The target was a DUF4242 domain-containing protein from Pseudomonadota.

Target sequence: MTIFSVRRRRAWVEPSQLEATAVKSERIANGQMRGRLRWIRSYILQEADGSLGSICIYEAHSAEVIAQHARLVGMPADEITPIRNTVIVQDDPIRRSRPETDAWSTRNPNRQERTEP

Starting nanobody (VHH), numbered sequentially along the chain: EVQLVESGGGLVQAGGSLGLSCSASGLSLRFYDLGWYRQAPGKQREFVARINNAGSTEYADTVKGRFTISRDNAKNTVYLQMNSLKPEDTAVYYCSSEFAGLLEYWGQGTLVTVSS

All structures and outcomes described here were computational predictions, and none was measured in an experiment.

## Variant 1: CDR1 and CDR3

The binder substitutions F31L and E104Q were predicted to strengthen binding. F31 had rested against target A22, E26 and W39; leucine kept those contacts and added V23, suggesting that a branched hydrophobic side chain suited this helical surface. Q104 gave up a salt bridge to target R98 and only grazed target R107 and N108. The pose also shifted, and the gain could not be assigned to either substitution. Both entered the baseline.

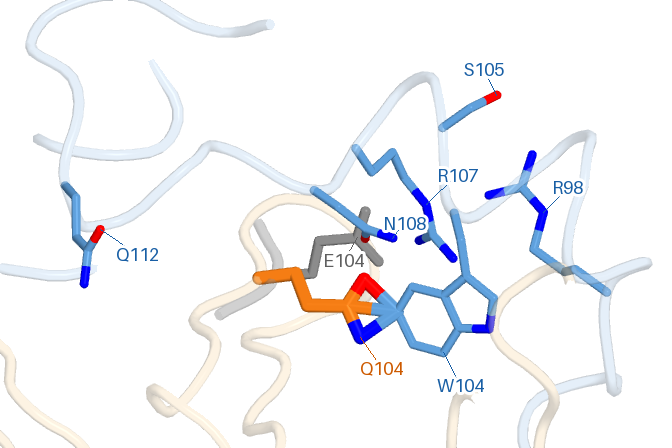
E104Q near target R98, R107 and N108, with the old side chain gray, the new one orange and target residues blue. The close-ups each come from a single predicted structure, whose polar contacts are dashed; some don't hold up in repeat predictions, and the text doesn't count them.

## Variant 2: CDR2 and CDR3

With S56R and L103I, predicted affinity was higher. Serine had hardly reached target I94, whereas the long, cationic arginine lay along it, formed a salt bridge with target D91 and hydrogen-bonded to the D92 backbone. I103 preserved leucine's contacts with target P15 and E19 and added R111, which also gained a hydrogen bond from binder Y105. Either site could have contributed, and both substitutions were carried forward.

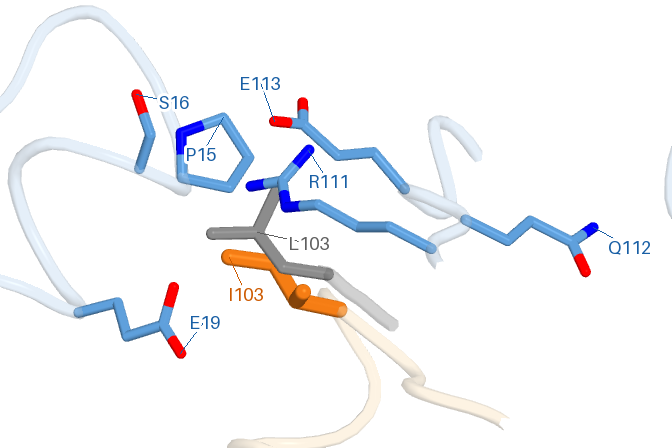
L103I beside target P15, E19 and R111.

## Variant 3: CDR2 and CDR3

R50K with A100M gave a much poorer predicted binder. R50 had hydrogen-bonded to the backbone of target R95 and lain against R96; lysine, lacking the broad guanidinium group, only brushed that loop. M100 reached a hydrophobic patch of target P15, L18, I44 and L52, but the pose moved and other contacts broke, including the salt bridge from binder R56 to target D91. The new packing may have displaced established interactions. The baseline was retained.

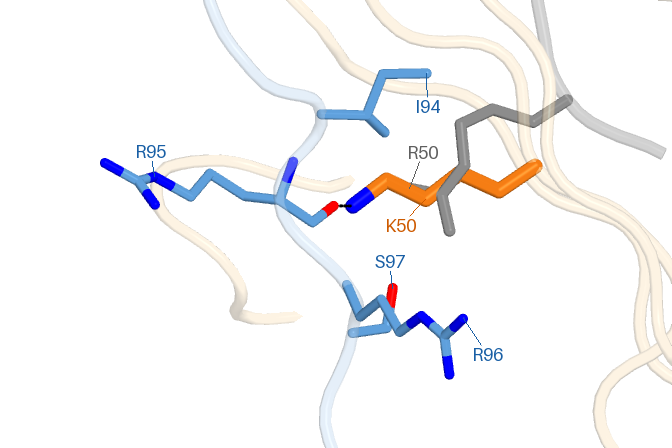
R50K beside target R95, R96 and S97.

## Variant 4: CDR1 and CDR2

L31N and R56Y were predicted to weaken binding sharply, and neither was kept. Asparagine replaced leucine's packing across target A22, V23, E26 and W39 with a hydrogen bond to E26. Tyrosine still covered target I94 but lost arginine's bonds to D91 and D92. Both positions had given up chemistry that appeared to match their surroundings: nonpolar surface at one, positive charge at the other.

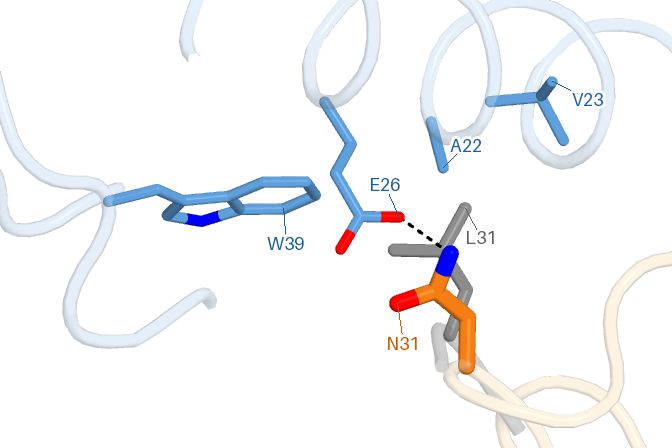
L31N facing target A22, V23, E26 and W39.

## Variant 5: CDR1 and CDR2

The variant carrying L29F and E58L was a better predicted binder. Leucine exchanged glutamate's salt bridge with target R96 for packing against both I94 and R96. An exposed ion pair competes with water, so covering nonpolar surface may have been worth more here. Position 29 made no stable target contact in either form, although binder S28 gained a hydrogen bond to target E26, leaving an indirect effect possible. This variant became the baseline.

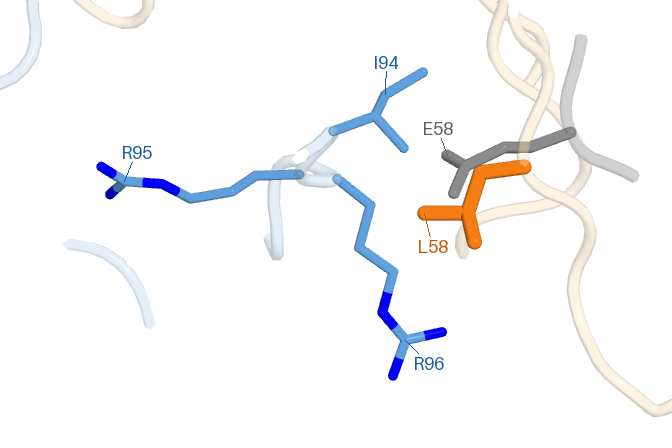
E58L beside target I94, R95 and R96.

## Variant 6: CDR3

Predicted affinity was far lower with F99P and G101H, and no reliable pose emerged. F99 had lain against L18, E19 and A22 of the target helix, while G101 had made no lasting contact. Proline removed an aromatic ring and restricted the backbone, and replacing glycine could also have disturbed the loop's shape. The baseline stood.

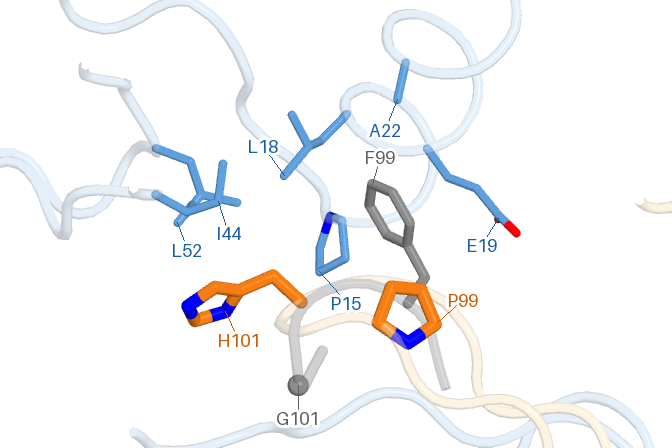
F99P and G101H laid onto the earlier design's pose, near target P15, L18, E19 and A22.

## Variant 7: CDR1 and CDR2

Combining L31E with R56Y greatly weakened predicted binding, and the pair was discarded. The complex could not be placed with confidence, so the new contacts were unknown. Glutamate would have brought a negative charge to leucine's site beside target E26, and tyrosine may have forfeited arginine's hydrogen bond to the target D92 backbone.

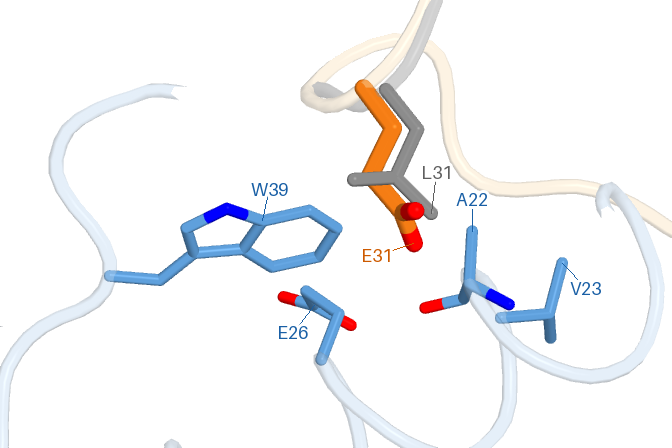
L31E with target A22, V23, E26 and W39.

## Variant 8: CDR3

F99I together with A100F made a poorer predicted binder. Of F99's partners, target L18, E19 and A22, isoleucine kept only E19. F100 took over all three and packed against target I44, which alanine had merely grazed. The ring had in effect moved along by one residue, yet covering the same surface was apparently not enough; its geometry may have mattered. The baseline was unchanged.

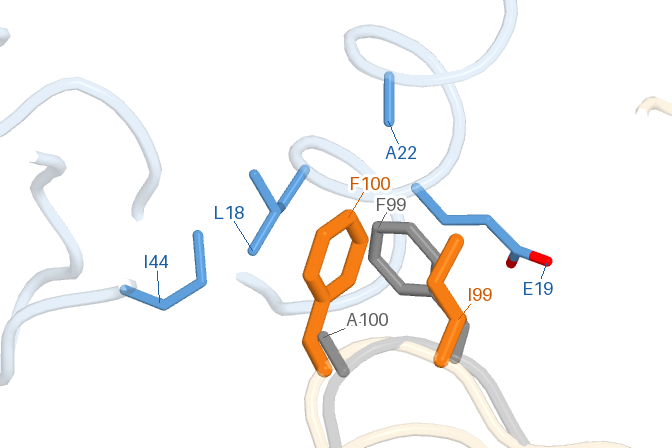
F99I and A100F against target L18, E19, A22 and I44.

## Variant 9: CDR2 and CDR3

T57Y and F99R lowered predicted affinity steeply, leaving no dependable pose. T57 had only skimmed target I94, whereas F99 had been seated on the target helix. Arginine might have paired with target E19, but would have been a poor partner for nonpolar L18 and A22. Tyrosine's added bulk could also have interfered. Neither substitution was adopted.

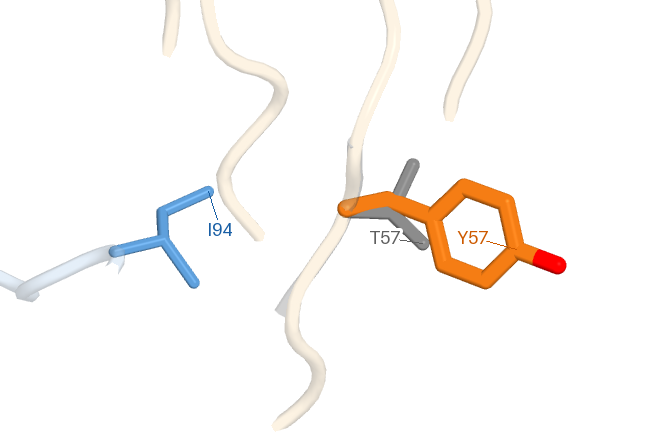
T57Y laid onto the earlier design's pose, near target I94.

## Variant 10: CDR1 and CDR3

The pair L31E and Y105R was a far poorer predicted binder than the baseline, which stayed in place. E31 still touched target A22, E26 and W39, but lost V23 and set like charges together at E26. Binder S28 also lost its hydrogen bond to that residue. R105 formed a salt bridge with target E19 in place of tyrosine's hydrogen bond and its packing on E19 and R111. The new ion pair evidently did not offset the combined costs.

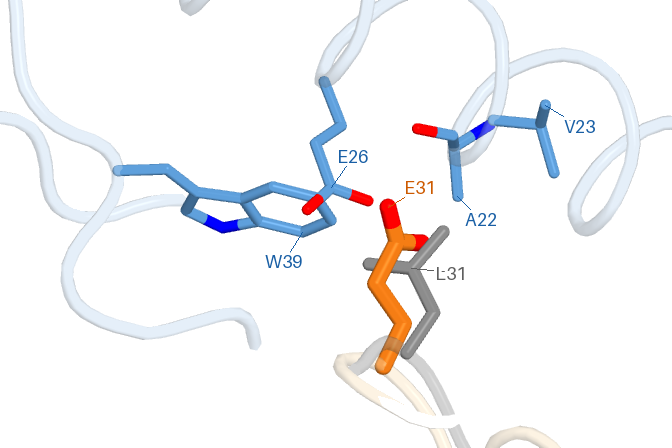
L31E among target A22, V23, E26 and W39.

## Variant 11: CDR2

N52E and A54G left predicted affinity about the same. Asparagine had scarcely met target I94, while glutamate engaged target R95 through a salt bridge, packing and a backbone hydrogen bond. In the shifted pose, binder D33 also paired with R95. Position 54 had no persistent contact before or after. The added contacts did not explain the unchanged outcome, and the baseline was kept.

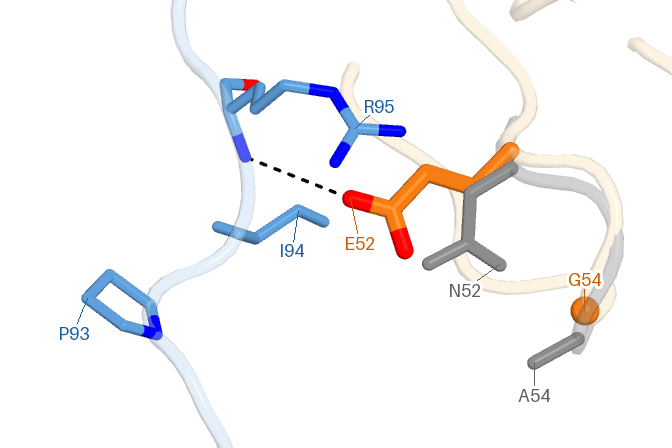
N52E and A54G near target P93, I94 and R95.

## Variant 12: CDR3

Predicted binding was essentially unchanged by E98D and I103L. D98 hydrogen-bonded to target S97, where glutamate had held no stable contact. Restoring leucine at 103 preserved packing on target P15 and E19 but lost R111. Either both effects were small or they cancelled, and the baseline remained.

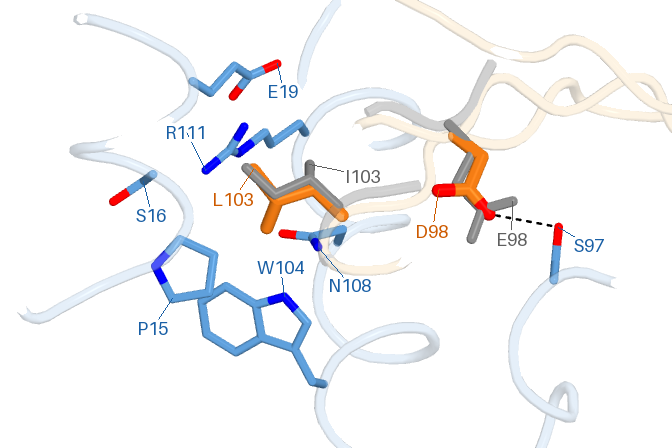
E98D and I103L with target P15, E19, S97 and R111.

## Variant 13: CDR1 and CDR3

R30Q with Y105K was predicted to weaken binding. Glutamine packed against and hydrogen-bonded to target E26, which arginine had only brushed. Lysine, despite its complementary charge, made little contact with target E19, and tyrosine's hydrogen bond to E19 and packing on R111 disappeared. As with arginine at 105, a flexible cation seemed an inadequate replacement for the ring. The variant was set aside.

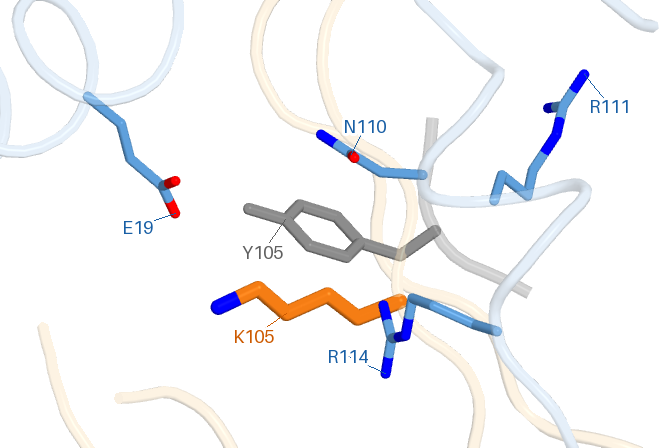
Y105K near target E19 and R111.

## Variant 14: CDR2 and CDR3

Predicted affinity was lower with R56Y and I103V, so neither was carried forward. Tyrosine packed on target D91 and I94 and hydrogen-bonded to D91, but lost arginine's bond to the D92 backbone. The shorter valine kept target P15 and E19 without reaching R111. Because that contact had also vanished in variant 12 at no net cost, suspicion fell on position 56, although the effects were not separated.

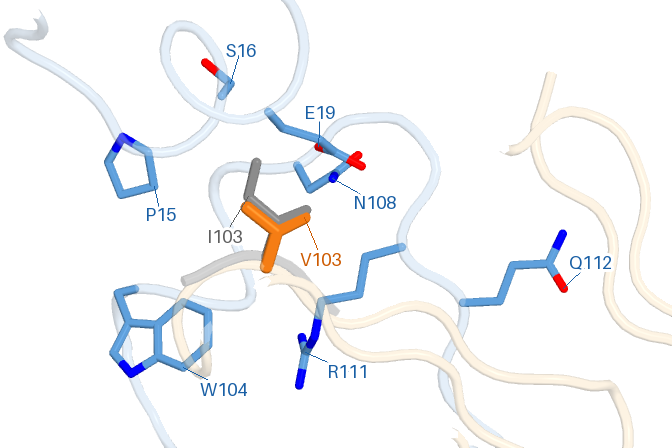
I103V beside target P15, E19 and R111.

## Variant 15: CDR1 and CDR3

R30N and I103Y produced a much poorer predicted binder, and the baseline held. Asparagine turned arginine's glancing contact with target E26 into a hydrogen bond. Y103 kept target P15 and E19, lost R111, and both packed on S16 and hydrogen-bonded to its backbone. These contacts did not account for so large a decline, though the bulky ring may have fitted awkwardly.

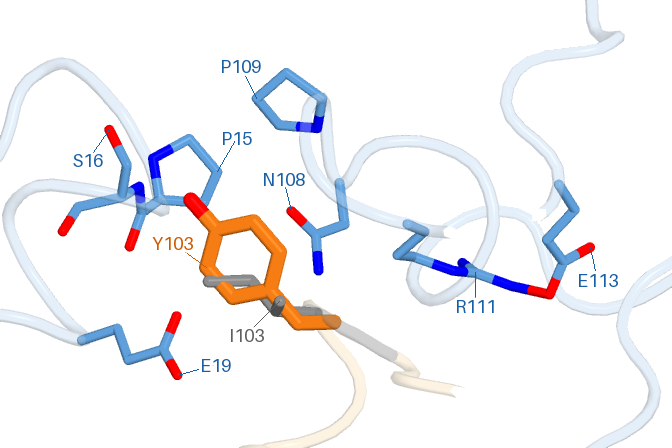
I103Y with target P15, S16, E19 and R111.

## Variant 16: CDR1 and CDR3

Pairing R30N with Y105W weakened predicted binding. N30 again hydrogen-bonded to target E26. Tryptophan preserved tyrosine's hydrogen bond to target E19 and its contact with R111, but no longer packed on E19. The decline was smaller than in variant 15, which shared R30N, suggesting that W105 was better tolerated than Y103. The baseline was retained.

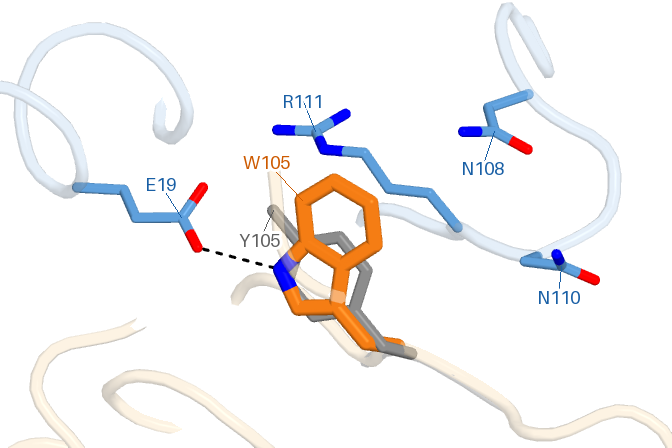
Y105W near target E19 and R111.

## Variant 17: CDR3

E98T and L102H were predicted to weaken binding and were not adopted. Threonine gained a hydrogen bond to target S97, as aspartate had. Histidine abandoned leucine's packing on target P15 and only grazed target D102. The pose moved, binder I103 lost target P15 and E19, and binder Y105 lost its hydrogen bond to E19. L102 may therefore have helped seat the surrounding loop on the helix.

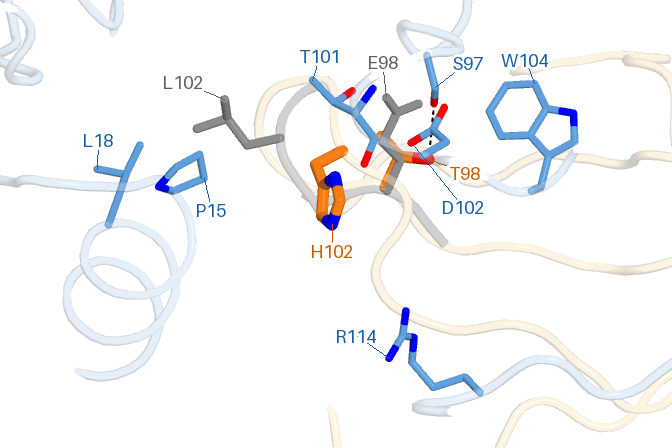
L102H and E98T with target P15, S97 and D102.

## Recognition of this target

The best design was variant 5, carrying L29F, F31L, S56R, E58L, L103I and E104Q. It was a far better predicted binder than the starting nanobody, with a confidently modelled interface.

Final sequence: EVQLVESGGGLVQAGGSLGLSCSASGLSFRLYDLGWYRQAPGKQREFVARINNAGRTLYADTVKGRFTISRDNAKNTVYLQMNSLKPEDTAVYYCSSEFAGLIQYWGQGTLVTVSS

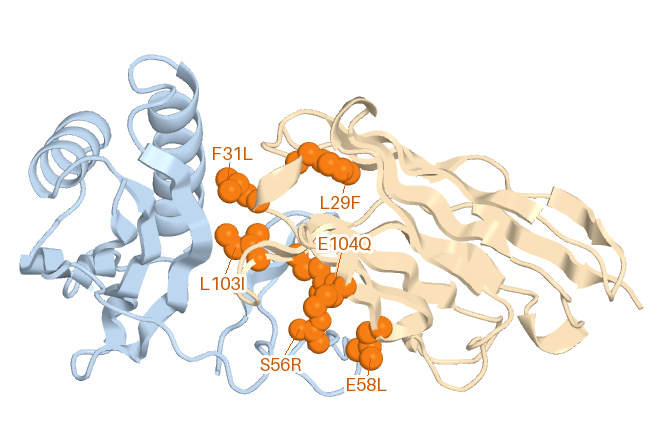
The whole final complex, with the target pale blue, the binder pale orange and side chains that differ from the start as orange spheres.

On the target helix, the predictions favored hydrophobic coverage: binder L31 over target A22, V23, E26 and W39, an aromatic F99 over L18, E19 and A22, and aliphatic residues at binder positions 102 and 103 against P15. Binder Y105 combined packing on target E19 and R111 with a hydrogen bond to E19, while binder S28 and Y32 bonded to target E26 and E19, respectively.

Along the target loop, the predictions favored arginines at binder positions 50 and 56, bonding to the R95 and D92 backbones, and leucine at 58 against I94 and R96. Binder Q104 added a backbone hydrogen bond to target Q112.

Because substitutions came in pairs, individual preferences remained inferences. The predictions argued against polar or acidic residues at binder position 31, replacing F99 or Y105, tyrosine at 56, histidine at 102, and bulky residues at 100 or 103. Extra hydrogen bonds and salt bridges repeatedly failed to raise predicted affinity, particularly when established packing was lost alongside them.